Side chains at the interface of a minibinder and PII

The starting design is a 76-residue minibinder that rests its first helix and several strands against nitrogen regulatory protein PII from Burkholderiales. All structures here are models, and the binding effects estimated from them have not been tested experimentally.

Target sequence: MKEIKAIIRPVRLDDVREALGQVAGFPGMTITHVEGCSSPARHQPHDFKEELLDYSPKVRIDIVIDDQYAKAVYDTIKRVASTKHVGDGIVWMNTIDQFDYIWQPDS

Starting binder sequence: SSVFERMDEFARRLYRRYTERFTPRGATVERRRVGENRIVVVRLGGETYYVIIARALKYNPNLFTVNVYTEDELNQ

Co-folded model of the target and the binder:
């Protein structure tokens, strides 16, 4: 099992959700409304307008998925969430040591 | 919580953070509301900046965006 997480622009959420609905093995996702703060070390503002935007709303996506489908979901998020601009966000993946449904029939 | 509650909370946090970060540099910071939009007005160095917090109606009305305009940009 893999854990896939992403932080994306709010305006990209609906397109990401639609695209993931077409990916085999996509189990669903949890969405959280969060706030992002840009790192000065990664991005230096050119002017005060950019400093004012260092703090902005973002969407966090959380997915737990079978190993065999994880790459396709990861790649889909990375592609569809992009606006080809700095600050588009991040996507990452971890291996989960233990996974259970809280409840399942017939187990 | 509703999108408006989240916009209000974001506006309060933004006001606090701008006040802490930019008033030592000589800025003034105030909050305004125009219709559904929450606005943080920042004045620095003779310039006025409008930070507009608005619903993302074109994409998803339950989400909001933040955009910055100068006074000159708003007068166009």
């Amino acid at each position: 099992m893999k854990e896939i997480k992403a932080i994306i622009r709010p305006v990209r959420l609906d397109d990401v959700r639609e695209a993931l609905g077409q990916v085999a093995g996509f189990p669903g996702m949890t969405i959280t409304h969060v706030e992002g703060c840009s790192s000065p070390a990664r991005h230096q503002p050119h002017d005060f307008k950019e400093e004012l935007l260092d703090y902005s709303p973002k969407v966090r996506i959380d997915i737990v998925i079978d190993d065999q489908y994880a790459k396709a979901v990861y790649d889909t998020i990375k592609r569809v969430a992009s606006t080809k601009h700095v600050g588009d966000g991040i996507v990452w993946m971890n291996t989960i040591d233990q996974f259970d449904y809280i409840w399942q029939p017939d187990s | 919580s509703s999108v408006f509650e989240r916009m209000d909370e974001f506006a309060r946090r933004l006001y606090r953070r701008y006040t802490e970060r930019f008033t030592p540099r000589g800025a003034t910071v105030e909050r305004r509301r125009v219709g559904e939009n929450r606005i943080v007005v920042v004045r620095l160095g003779g310039e006025t900046y409008y930070v507009i917090i608005a619903r993302a109606l074109k994409y998803n009305p339950n989400l909001f965006t933040v955009n910055v305009y100068t006074e000159d940009e708003l007068n166009q």

Binder Tyr18, Phe22, Val42, Leu44, Tyr49 and Val68 gather around a hydrophobic patch formed by target Phe48, Leu52 and Leu53. The first helix also lies against target Tyr55 and Pro57, while a binder loop reaches target Val11 and Asp14. Each mutant is made from, and compared with, the best design so far, called the working design.

Q: Binder Asn60 hydrogen-bonds to target Asp14, and binder Thr65 grazes target Val11 and Pro57. Which way do Asn60 to His and Thr65 to Asp shift predicted affinity?

A: Upward, and both mutations join the working design. His60 loses the hydrogen bond, while Asp65 settles against target Pro10 and Val11. That closer fit may outweigh the loss, though the two effects cannot be separated.

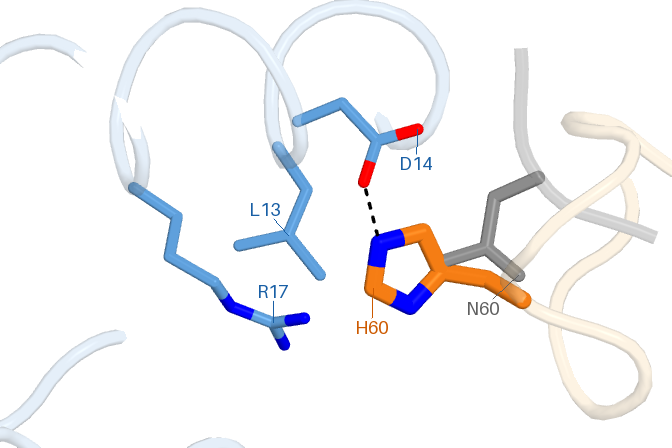
Asn60 to His, with the old side chain gray, the new one orange, and target Leu13, Asp14 and Arg17 blue. The close-ups each come from a single predicted structure, whose polar contacts are dashed; the text follows the consensus of the predictions, so the two can differ.

Q: In the binder's first helix, Phe10 contacts target Glu35, Tyr55, Ser56 and Pro57, and Arg17 pairs with target Asp54 and touches Tyr55. What would you expect from Phe10 to Glu and Arg17 to Ile?

A: Expect much stronger binding; both are carried forward. The binder shifts, with Glu10 on target Pro57 and Ile17 on target Tyr55. That tyrosine gains contacts with binder Tyr18 and Phe22, and its backbone hydrogen-bonds to binder Arg13. Enclosing it better plausibly repays the lost salt bridge.

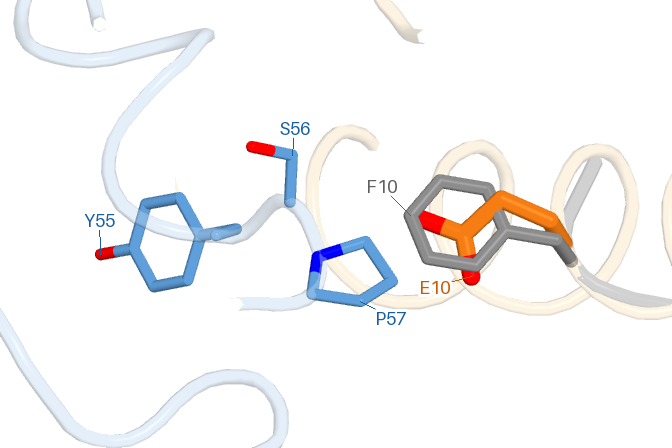
Phe10 to Glu beside target Tyr55, Ser56 and Pro57, with the old binder laid onto the new pose.

Q: Binder Ala11 has no lasting target contact, while Asp65, on the fourth strand, now touches target Val11 and forms a salt bridge with target Arg9. Is binding better with Ala11 to Leu and Asp65 to Glu?

A: No, it is predicted to be worse. Leu11 makes no steady contact, Glu65 loses the bridge, and binder Asn67 loses its hydrogen bond to the same arginine. The longer acid may fit poorly, although Leu11 could also contribute.

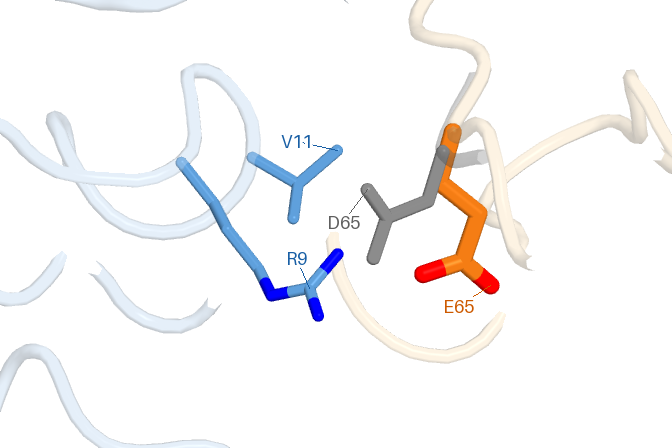
Asp65 to Glu near target Arg9 and Val11.

Q: Binder Phe22 lies against target Phe48, Glu51, Leu52 and Tyr55, and second-strand Val42 also meets Phe48. Where does affinity go with Phe22 to Asp and Val42 to Gly?

A: Sharply downward in the prediction, with no reliable bound arrangement. Replacing a ring with a charge and deleting another side chain probably strips the hydrophobic patch of its cover.

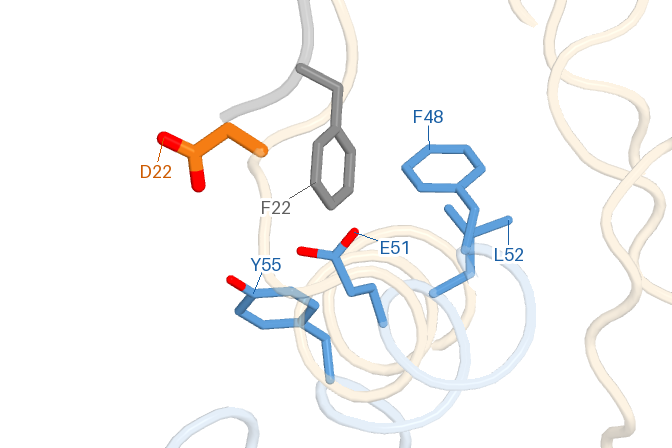
Phe22 to Asp, overlaid on the earlier pose, with target Phe48, Glu51, Leu52 and Tyr55.

Q: Binder Arg13 bonds to target Glu35 and the Tyr55 backbone, and binder Val68 touches target Lys49, Leu52 and Leu53. What should follow from Arg13 to Ala and Val68 to Lys?

A: Expect far weaker binding. The mutant cannot be placed with confidence. Alanine cannot make arginine's polar links, and lysine would bring a charge among leucines and beside another lysine, so either could be responsible.

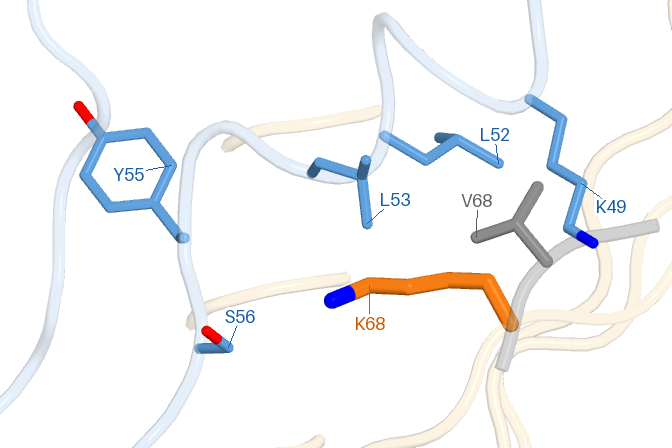
Val68 to Lys with target Lys49, Leu52 and Leu53.

Q: Binder Tyr18 contacts target Leu52 and Tyr55 and hydrogen-bonds to the Leu52 backbone, while binder Phe64 brushes target Val11. Do Tyr18 to Phe and Phe64 to Val improve binding?

A: No, modelled binding is worse. Phe18 keeps the packing without the hydrogen bond, and Val64 stays marginal. Binder Asp65 loses target Arg9 and binder Val51 loses target Leu52, suggesting that the strands sit less well.

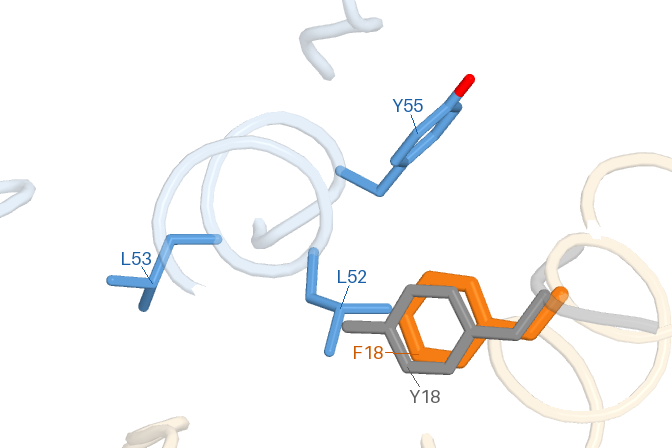
Tyr18 to Phe beside target Leu52, Leu53 and Tyr55.

Q: In the binder's loop, His60 skims target Asp14 and Leu63 rests on target Val11. In which direction do His60 to Tyr and Leu63 to Met move affinity?

A: Neither; predicted affinity is about the same, and the working design stands. Tyr60 contacts target Asp14 and hydrogen-bonds to Asp15, while Met63 covers target Pro10 and Val11. These extra contacts seem to add little.

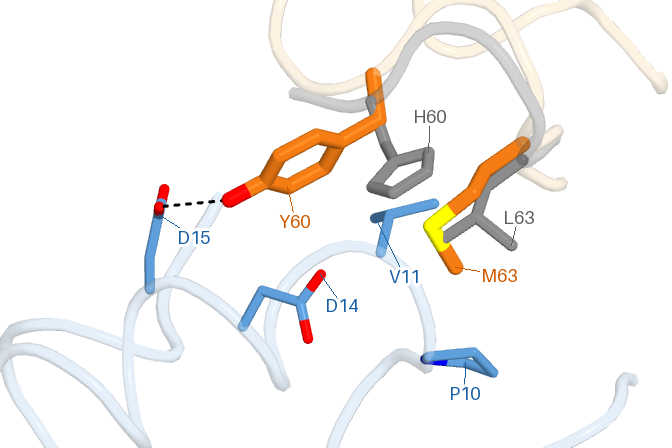
Leu63 to Met and His60 to Tyr with target Pro10, Val11, Asp14 and Asp15.

Q: Binder Phe22 sits among target Phe48, Glu51, Leu52 and Tyr55, and binder His60 just reaches target Asp14. What would you expect of Phe22 to Tyr and His60 to Leu?

A: Expect weaker binding. Tyr22 keeps its neighbors and adds a hydrogen bond to target Glu51, and Leu60 presses against Asp14. The contacts do not explain the drop, though shielding either acid from water may carry a cost.

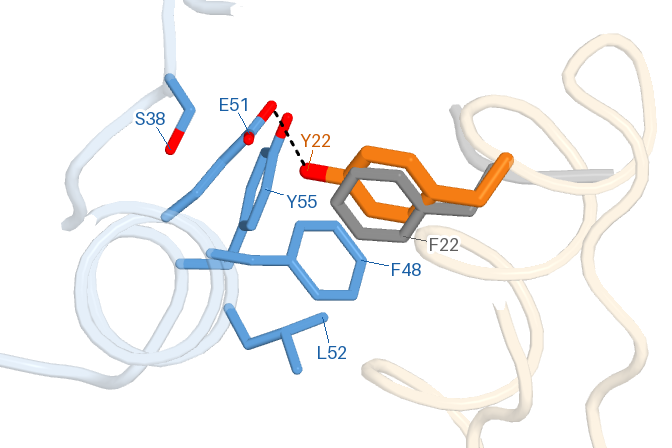
Phe22 to Tyr among target Phe48, Glu51, Leu52 and Tyr55.

Q: The binder's helical Leu14 touches target Tyr55, and its loop residue Tyr59 covers target Val11, Arg12 and Thr83. Does it bind better with Leu14 to Tyr and Tyr59 to Asp?

A: No, far worse by prediction. Tyr14 hydrogen-bonds to target Ser56, Asp59 has no stable contact, and binder Tyr18 and Phe22 both lose target Tyr55. Extra bulk in the helix and a missing ring in the loop may disturb two separate patches.

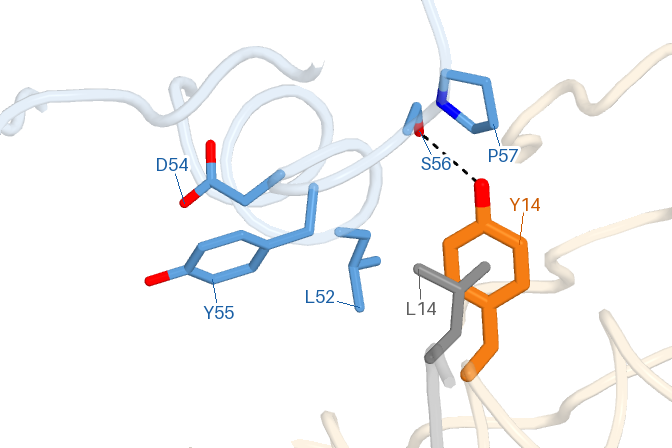
Leu14 to Tyr near target Tyr55, Ser56 and Pro57.

Q: Binder Tyr18 lies on target Leu52 and Tyr55, and binder Asp65 pairs with target Arg9. Which way does affinity move with Tyr18 to Leu and Asp65 to Glu?

A: Downward, as computed. Leu18 keeps both neighbors but lacks the hydrogen bond. Glu65 again loses the salt bridge, and binder Val66 loses its backbone hydrogen bond to Arg9. This casts further suspicion on glutamate without isolating it.

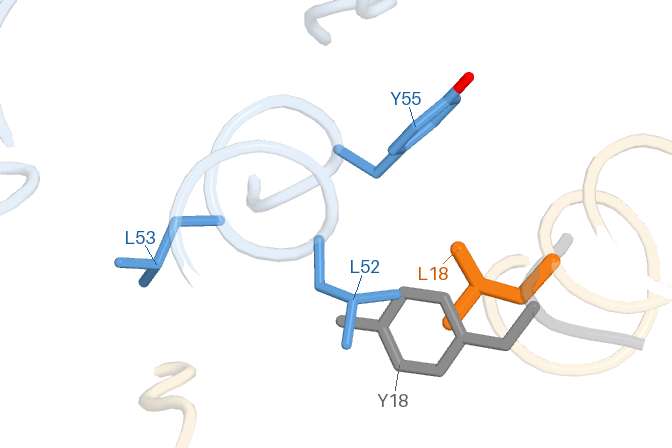
Tyr18 to Leu with target Leu52, Leu53 and Tyr55.

Q: Binder Glu10 leans on target Pro57, and binder Tyr18 bonds to the backbone of target Leu52. What should Glu10 to Asp and Tyr18 to Phe do?

A: Expect roughly unchanged binding. Asp10 still reaches Pro57, and Phe18 contacts target Leu52 and Tyr55. The hydroxyl looks dispensable, unless the mutations offset each other.

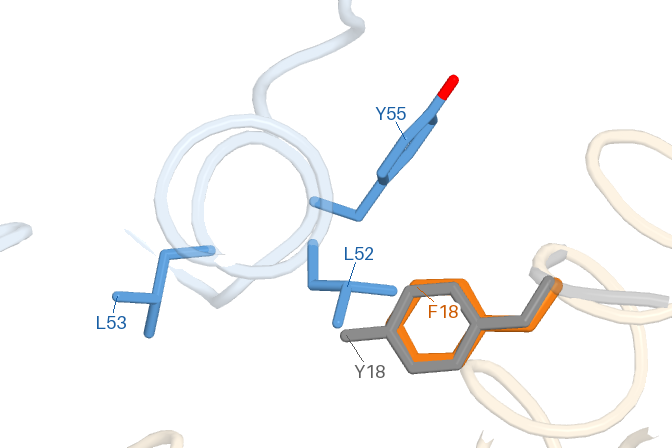
Tyr18 to Phe near target Leu52, Leu53 and Tyr55.

Q: Binder Tyr18 covers target Leu52 and Tyr55, and second-strand Leu44 meets target Phe48. Is binding better with Tyr18 to His and Leu44 to Lys?

A: No, it is predicted to be much worse, and no trustworthy complex emerges. A more polar ring and a charged side chain are probably poor partners for this nonpolar surface.

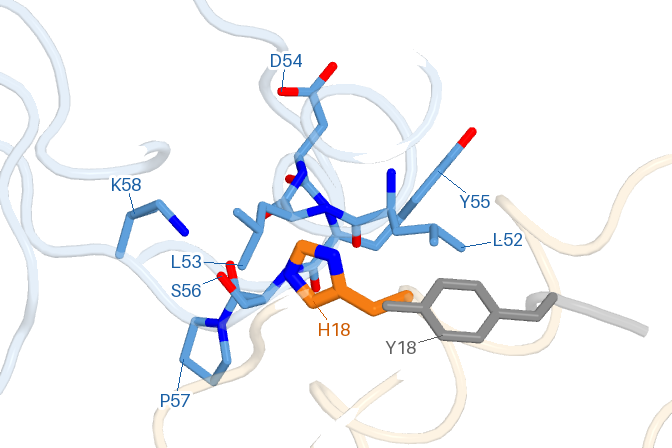
Tyr18 to His, overlaid on the earlier pose, with target residues Leu52 through Lys58.

Q: Binder Tyr18 engages target Leu52 and Tyr55, while binder Leu63 touches target Val11. How do Tyr18 to Phe and Leu63 to Glu shift affinity?

A: In neither direction, by prediction. Phe18 preserves the ring contacts and Glu63 only grazes Val11, which suggests that the leucine contributes little.

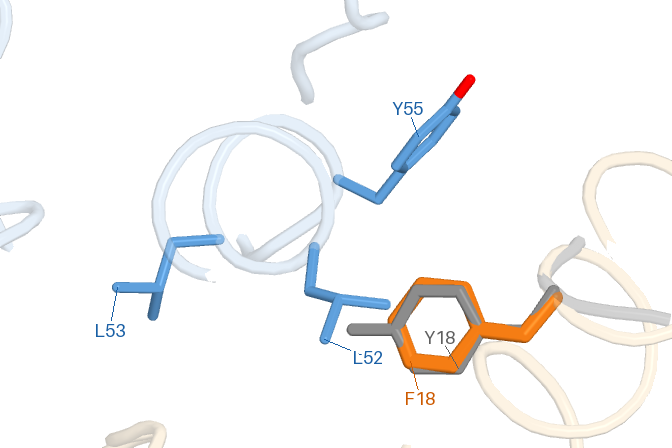
Tyr18 to Phe alongside target Leu52, Leu53 and Tyr55.

Q: Binder Asn62, in the loop, has no steady partner, and Phe64 lightly touches target Val11. What would you expect from Asn62 to Asp and Phe64 to Tyr?

A: Expect much the same binding. Asp62 remains unengaged, and Tyr64 merely brushes target Val11 and Pro57. Both are probably too peripheral for such modest changes to matter.

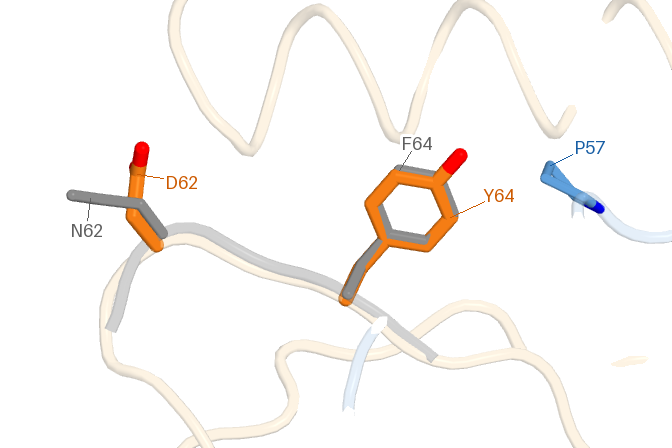
Phe64 to Tyr and Asn62 to Asp with target Pro57.

Q: With binder Tyr18 still on target Leu52 and Tyr55, and binder Leu63 on target Val11, do Tyr18 to Phe and Leu63 to Lys improve binding?

A: No, modelled binding is about the same. Phe18 holds its packing. Lys63 keeps Val11 and forms a salt bridge with target Asp14, while binder Tyr59 loses Val11, so gain and loss may cancel.

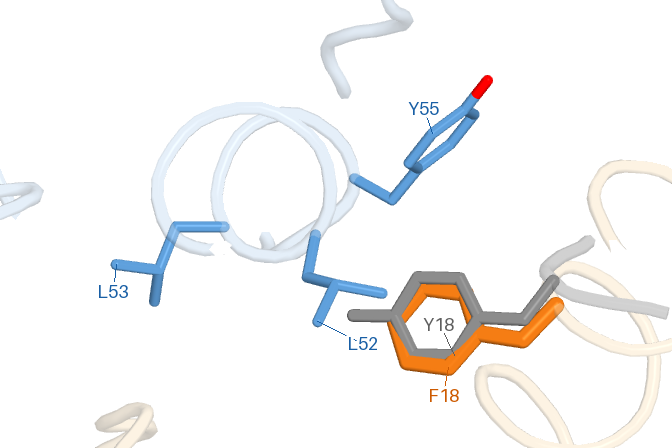
Tyr18 to Phe shown with target Leu52, Leu53 and Tyr55.

Q: Binder Tyr18 offers its ring and hydroxyl to target Leu52, and binder His60 skims target Asp14. Which way do Tyr18 to Phe and His60 to Asn move affinity?

A: Upward; predicted affinity rises, and both are kept. Phe18 rests on target Leu52 and Tyr55, while Asn60, the starting residue, makes only faint contact with Asp14. The contacts do not explain the gain, and neither mutation can be credited alone.

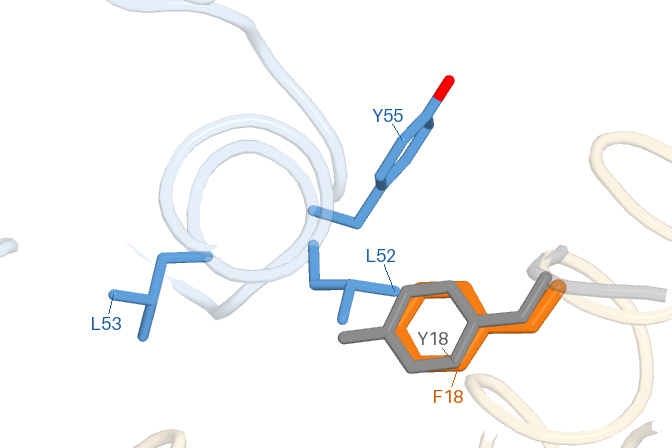
Tyr18 to Phe next to target Leu52, Leu53 and Tyr55.

This mutant is the best overall, with a confidently modelled interface and far better predicted binding than the start. It carries Phe10 to Glu, Arg17 to Ile, Tyr18 to Phe and Thr65 to Asp.

Final binder sequence: SSVFERMDEEARRLYRIFTERFTPRGATVERRRVGENRIVVVRLGGETYYVIIARALKYNPNLFDVNVYTEDELNQ

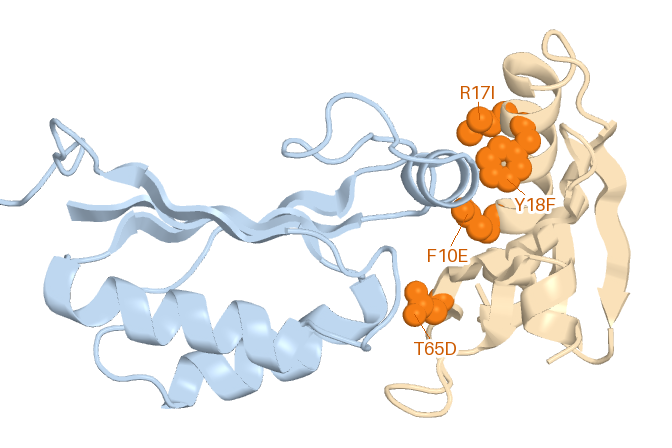
The final complex, with the target pale blue, the binder pale orange, and side chains that differ from the start as orange spheres.

The predictions favor a nonpolar cover over target Phe48, Leu52, Leu53 and Tyr55. The binder supplies it with aromatic rings at 18, 22 and 49 and aliphatic side chains at 14, 17, 42, 44 and 68. Around it, binder Arg13 bonds to the target Tyr55 backbone, and binder Arg25 and Glu73 pair with target Glu51 and Lys49. At the second patch, the models favor a short acid at binder position 65 for target Arg9, with binder Tyr59 over target Val11 and Arg12.

Binder position 10 appears to accept either acid, and 63 tolerates varied chemistry. Judging from paired mutations, the things to avoid are charges at 22, 44 and 68, glycine at 42, glutamate at 65, and tyrosine at 14 together with aspartate at 59. Preserving the hydrophobic cover appears to matter more to predicted binding than adding hydrogen bonds or salt bridges at its edge.